Client: A phenylalanine sits in a target loop, within reach of two helices of a 67-residue minibinder. The target is the reductase component of 4-hydroxyphenylacetate 3-monooxygenase from Komagataeibacter saccharivorans.

Its sequence is: MTDTNPLKKKFLDAMRSVATPVSVVTTDGPGGRFGLTVSSFNSVSADPPVISVCINQRSPMIAALARNGRMNVNVLTETGGEIASVFAGQAGRFSAFDFACATWARDDAGLPVLDDALSTFSCAITATIPTGSHMVFLCAVESVNSRDAHTLLHYRREFCRPVSILSH

The starting binder is: GYSPEQLERLEIAKNWFVFTVNEQPDAGMTEEQLRRMFRAIARNVGLGGLTEEQFEEFFAEAMSQVN

The two are predicted to dock like this:
């Protein structure tokens, strides 16, 4: 059987040139405490406040979120590359998925909140939509913490920071 | 024995470990790095407090499911 898909290759190649903010999804509860790096965080609605996150259907995070029913989306700052790598499953100074790589608080629902996040969206999961390789999570935002910093971007397989075009 | 909850948590930990390792085909991770990863995952699911013998048994089982 052939395992090539020319459209899939073109799609992935094109998506690498689309800069995306990097976030760590965190959860805790009956399904366990976990974090997972994603670049699929997106705003859906401001009124009511709704976000989406897409997660690979093969990821064990799917079952964890189903059991816990809640997620926090911790948007990383430009200095968050090591945290992003740990929750992407990469070993370094810290083992993969090791929460010791950062300092965490807990929100009212008991989920991890990254102290150094650009922003944290604390959410209840309201819908899940399977789509090919990924599950789309729709999440009602119940609280937001944020600070004045620059976001971490993923662009052409590298971590990047934004730079204003119109600076004089 | 282990309680049904402990066995469920073990299964969750094994699934995270196997998925993570299999998604890194060029990893070249040492056995010690793999052991540390499994220990971190086990802590995350609430399997803390294992004896070294228990940990090694669970780690060996998880390793048998890689690839």
């Amino acid at each position: 059987m052939t395992d090539t898909n020319p459209l899939k290759k073109k799609f992935l190649d094109a998506m690498r040139s689309v800069a995306t903010p990097v976030s760590v999804v965190t959860t805790d509860g009956p399904g366990g405490r976990f974090g997972l790096t994603v670049s699929s965080f997106n705003s859906v609605s401001a009124d009511p406040p709704v976000i989406s996150v897409c997660i690979n259907q093969r990821s064990p995070m799917i079952a964890a979120l189903a059991r816990n029913g809640r997620m926090n989306v911790n948007v990383l700052t430009e200095t968050g590359g090591e945290i992003a790598s740990v929750f992407a499953g990469q070993a370094g100074r810290f083992s993969a998925f090791d929460f010791a790589c950062a300092t965490w608080a807990r929100d009212d629902a008991g989920l991890p909140v990254l102290d150094d996040a650009l922003s944290t969206f604390s959410c209840a999961i309201t819908a899940t939509i399977p789509t090919g390789s990924h599950m789309v999570f729709l999440c009602a935002v119940e609280s937001v913490n944020s600070r004045d910093a620059h976001t971490l971007l993923h662009y052409r397989r590298e971590f990047c920071r934004p730079v204003s075009i119109l600076s004089h | 024995g282990y309680s049904p909850e402990q066995l469920e948590r073990l299964e969750i930990a094994k699934n995270w470990f196997v998925f993570t390792v299999n998604e890194q085909p060029d990893a070249g991770m040492t056995e010690e790095q793999l052991r540390r990863m499994f220990r971190a995952i086990a802590r995350n699911v609430g399997l803390g407090g294992l004896t070294e013998e228990q940990f090694e048994e669970f780690f060996a089982e998880a390793m048998s499911q890689v690839n």

Consultant: That residue is the target's F97, and the site around it includes F34 on a strand, P60 on a helix and the charged R58, R67 and D98. Every structure and outcome here is computed rather than measured, so treat effects on binding as plausible estimates.

Client: Each variant builds on the incumbent, the best design so far. Binder I12, in the first helix, rests against target F34. What does I to E at position 12 do?

Consultant: It ranks lower than the start, which remains the incumbent. The variant cannot be placed on the target with confidence. Presumably a charged carboxylate is a poor partner for an aromatic surface that isoleucine covers well.

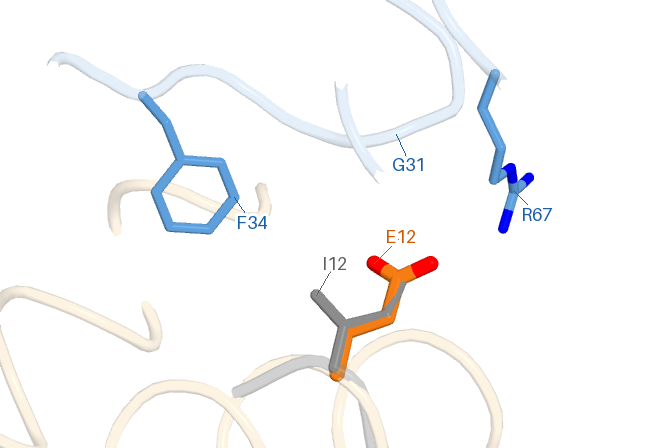
I to E at position 12, overlaid on the earlier pose, with the old side chain gray, the new one orange and target G31, F34 and R67 blue. The close-ups each come from a single predicted structure, whose polar contacts are dashed; a bond that most other predictions lack is treated as absent in the text.

Client: On the same helix, F19 lies against target R58, S59 and P60. How about F to Y at position 19?

Consultant: Predicted affinity increases, and this variant becomes the incumbent. Tyrosine touches the same residues, so the contacts alone don't explain the gain. Its hydroxyl may suit this partly polar patch while the ring preserves the packing.

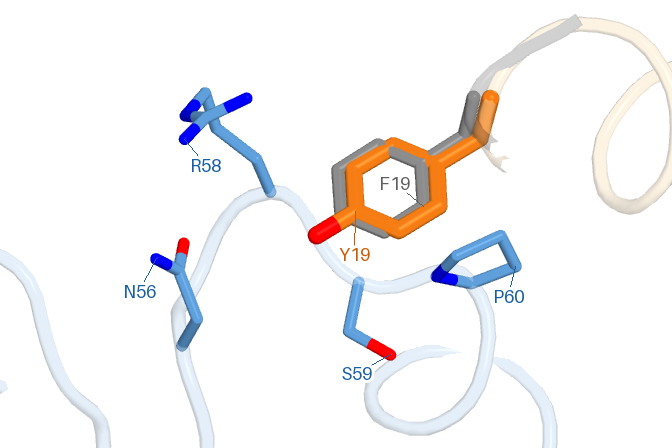
F to Y at position 19, beside target N56, R58, S59 and P60.

Client: In the binder's second helix, I41 touches target F97. What happens with I to T at position 41?

Consultant: That comes out behind in the prediction, so isoleucine stays. Threonine makes no lasting contact with the target, probably because it is too small and polar to cover the ring.

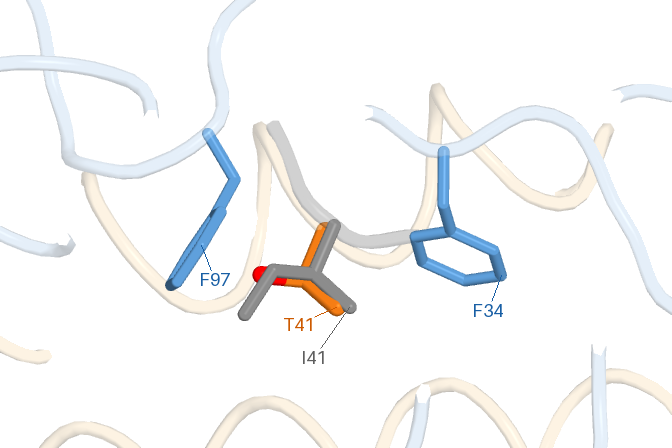
I to T at position 41, with target F34 and F97.

Client: E8, in the binder's first helix, forms a salt bridge with target R67. And E to Y at position 8?

Consultant: It scores below the incumbent and is dropped. Tyrosine hydrogen-bonds to R67 and lies against it, but a neutral side chain apparently cannot make up for the lost charge pairing.

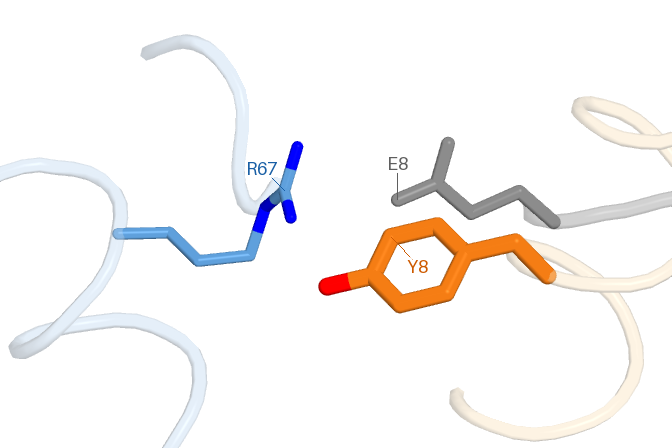
E to Y at position 8, next to target R67.

Client: Binder N44, in the second helix, hydrogen-bonds with target R33, including backbone to backbone, and with the backbone of F97. It also touches target F99. What about N to W at position 44?

Consultant: The variant is far inferior by the score, and N44 is kept. No reliable binding arrangement emerges. Tryptophan is probably too bulky here, and it cannot reproduce the hydrogen bonding of a small amide.

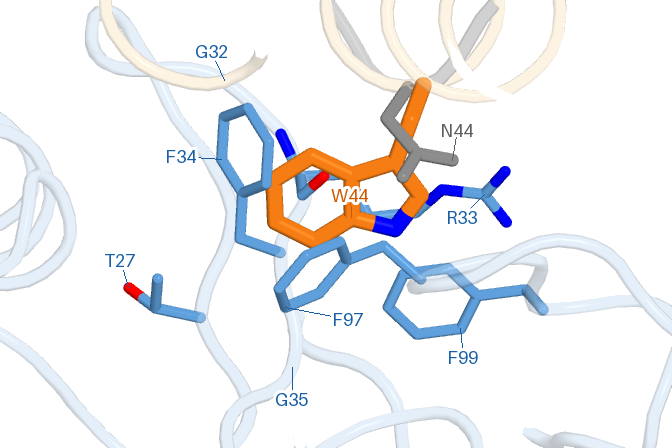
N to W at position 44, overlaid on the earlier pose among target T27, G32, R33, F34, G35, F97 and F99.

Client: Q24, in a binder loop, hydrogen-bonds to the backbone of target G89. How does Q to N at position 24 fare?

Consultant: It ranks about level, and the incumbent keeps glutamine. The shorter amide has no consistent target contact, and a hydrogen bond from binder N44 to target R33 also goes. Neither lost bond seems to count for much here.

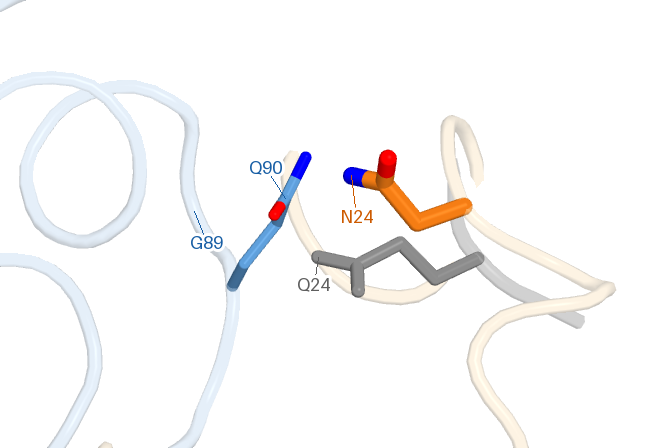
Q to N at position 24, near target G89 and Q90.

Client: A40, in the binder's second helix, sits against target D98. What follows from A to L at position 40?

Consultant: Predicted affinity decreases sharply, so alanine stays. The binder's placement becomes uncertain. The helix likely passes too close to the target loop to leave room for leucine.

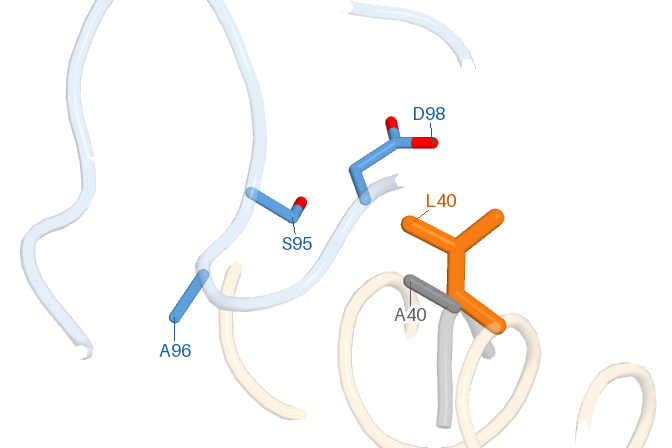
A to L at position 40, facing target S95, A96 and D98.

Client: Back to binder I12 and its contact with target F34. What about I to T at position 12?

Consultant: It ranks lower and is set aside. Threonine holds no stable contact, and the binder shifts. Its Y19 gains target N56, and its Q24 bonds to target Q90 and the A88 backbone. Meanwhile binder E8, W16 and Y19 lose their links to target R67, M61 and P60, respectively. Together with the glutamate result, this suggests that a hydrophobic residue here helps seat the helix.

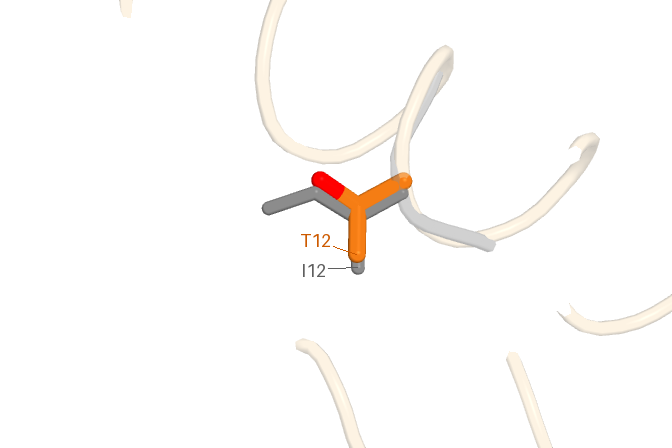
I to T at position 12, with the old binder overlaid on the new pose.

Client: E23, in the binder's first helix, makes a salt bridge with target R58. What does E to V at position 23 give?

Consultant: A variant that scores below the incumbent, so glutamate remains. Valine finds no regular partner, and binder I41 also loses its contact with target F97. The likely cost is the missing negative charge opposite the arginine.

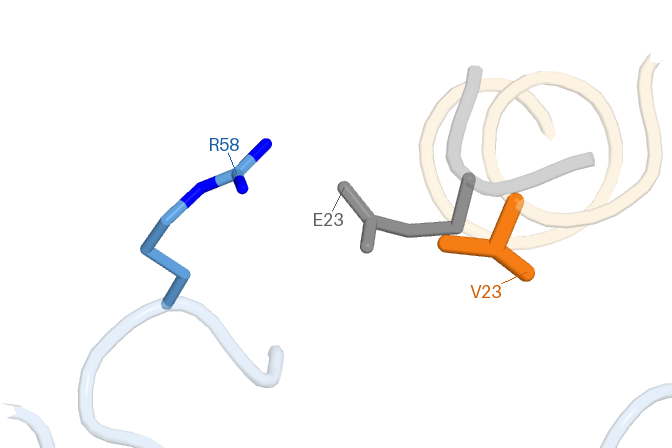
E to V at position 23, opposite target R58.

Client: W16, on that same helix, touches target F34, P60, M61 and F97. How about W to H at position 16?

Consultant: Histidine comes out ahead in the prediction and is carried forward. It keeps F34, P60 and F97 but gives up M61, while binder M37 gains a contact with target F97. A smaller ring may fit more easily and let neighbouring side chains settle against the target.

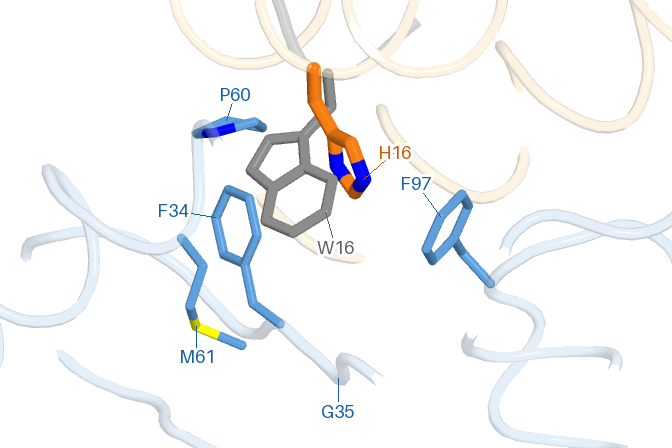
W to H at position 16, among target F34, G35, P60, M61 and F97.

Client: With binder H16 now against target F34, P60 and F97, what about H to I at position 16?

Consultant: It ranks far lower, and histidine stays. The prediction offers no trustworthy docking. Since tryptophan and histidine both sit here, the site probably accepts a flat ring more readily than a branched aliphatic chain.

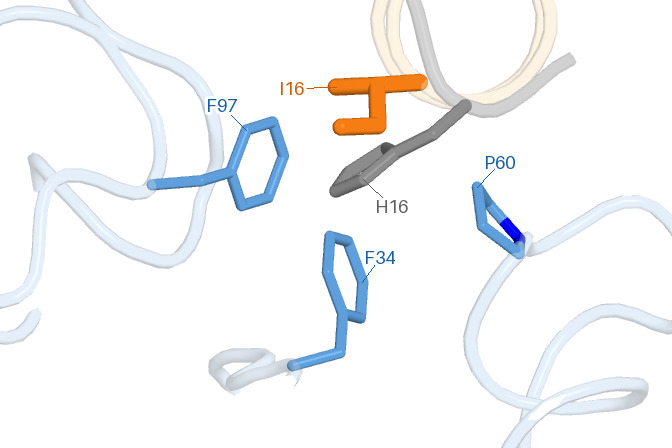
H to I at position 16, with target F34, P60 and F97.

Client: Binder I41 still leans on target F97. What happens with I to L at position 41?

Consultant: Predicted affinity is essentially unchanged, and the incumbent stands. Leucine also touches F97, although binder V45 loses target F34. Given the threonine result, sufficient hydrophobic bulk seems to matter more than its exact branching.

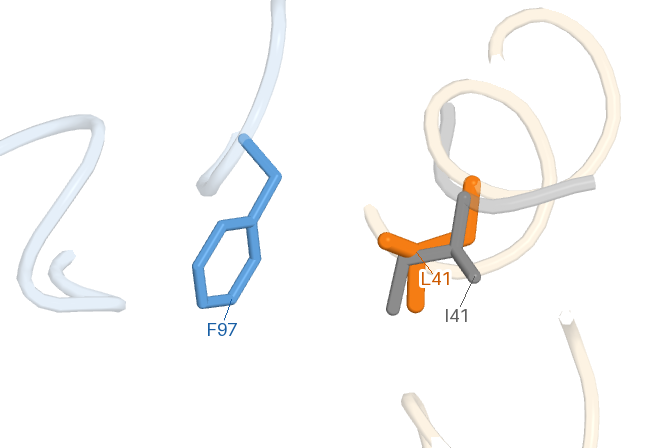
I to L at position 41, beside target F97.

Client: Binder Y19 lies along target R58, S59 and P60. And Y to R at position 19?

Consultant: That falls far behind in the prediction, so tyrosine is retained. There is no dependable pose to inspect. Arginine may be repelled by R58, and it lacks the aromatic ring that phenylalanine and tyrosine both lay on this patch.

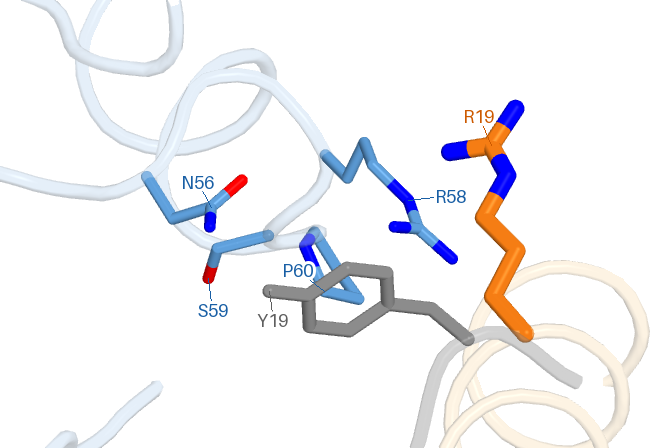
Y to R at position 19, near target N56, R58, S59 and P60.

Client: R9, in the binder's first helix, only grazes target P30 and G32. What does R to D at position 9 do?

Consultant: It is inferior by the score and is not kept. Aspartate has no persistent target contact, and binder M29 loses its contact with target A91. Such light contacts hardly explain the result, though aspartate's weaker tendency to form helices could contribute.

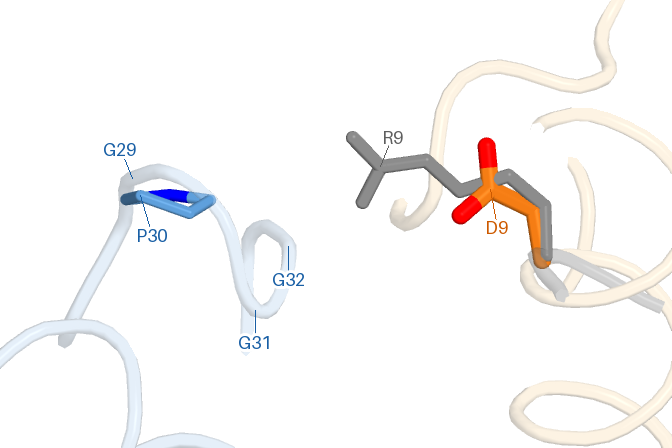
R to D at position 9, by target G29, P30, G31 and G32.

Client: In the incumbent, M29 reaches from a binder loop to target A91. How does M to Y at position 29 fare?

Consultant: It scores above the incumbent and replaces it. Tyrosine keeps the A91 contact and hydrogen-bonds to the backbone of target G89. Binder Q24 gives up its own bond to G89, and binder M37 loses target F97. Packing and hydrogen bonding from one fairly rigid side chain may outweigh those losses.

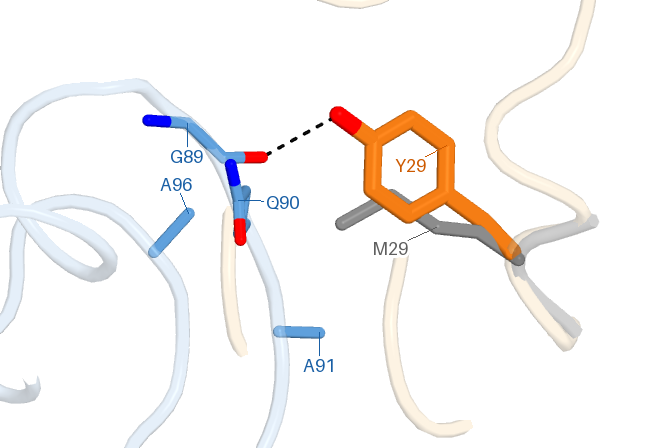
M to Y at position 29, with target G89, Q90, A91 and A96.

Client: Binder N44 now touches target R33 and F99, with hydrogen bonds to R33 and the F97 backbone. What about N to V at position 44?

Consultant: Predicted affinity decreases steeply, and asparagine stays. The complex has no well-defined arrangement. With both small valine and large tryptophan far behind, size alone is an unlikely explanation, and the amide's hydrogen bonding probably matters.

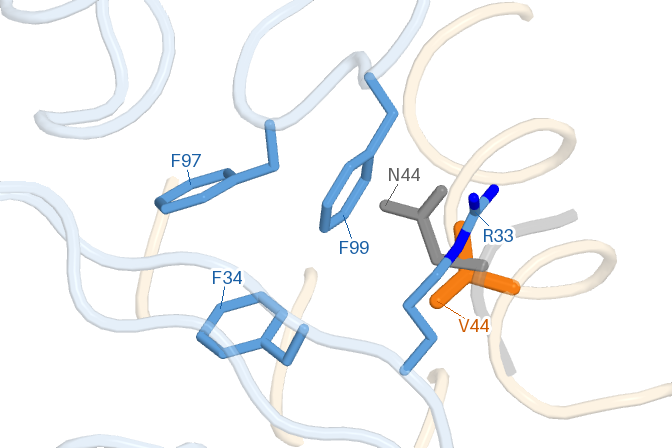
N to V at position 44, among target R33, F34, F97 and F99.

Client: Which design ranks highest overall?

Consultant: The one combining F to Y at position 19, W to H at position 16 and M to Y at position 29. It ranks far higher than the start, and its interface is predicted with confidence.

Its sequence is: GYSPEQLERLEIAKNHFVYTVNEQPDAGYTEEQLRRMFRAIARNVGLGGLTEEQFEEFFAEAMSQVN

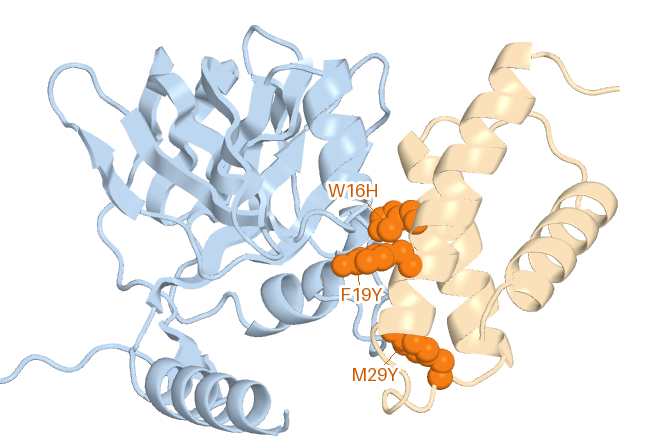
The whole final complex, with the target pale blue, the binder pale orange and side chains that differ from the start as orange spheres.

Client: So what does this target want from a binder?

Consultant: The predictions favor hydrophobic cover for target F34 and F97, from isoleucine at binder position 12 and isoleucine or leucine at 41, with a compact histidine ring at 16 touching both. They favor tyrosine at 19, along target R58 to P60, and at 29, where it reaches the target's G89 backbone. Position 40 appears to need a small side chain, and 44 the amide of asparagine.

Around that core, they favor glutamates at 8 and 23 opposite target R67 and R58. Binder R43 also pairs with target D98, though no variant tests it, while position 24 tolerates a shorter amide. The changes to avoid are polar residues at 12 or 41, loss of either glutamate's salt bridge and aspartate at 9. The largest predicted penalties come from isoleucine at 16, arginine at 19, leucine at 40 and tryptophan or valine at 44.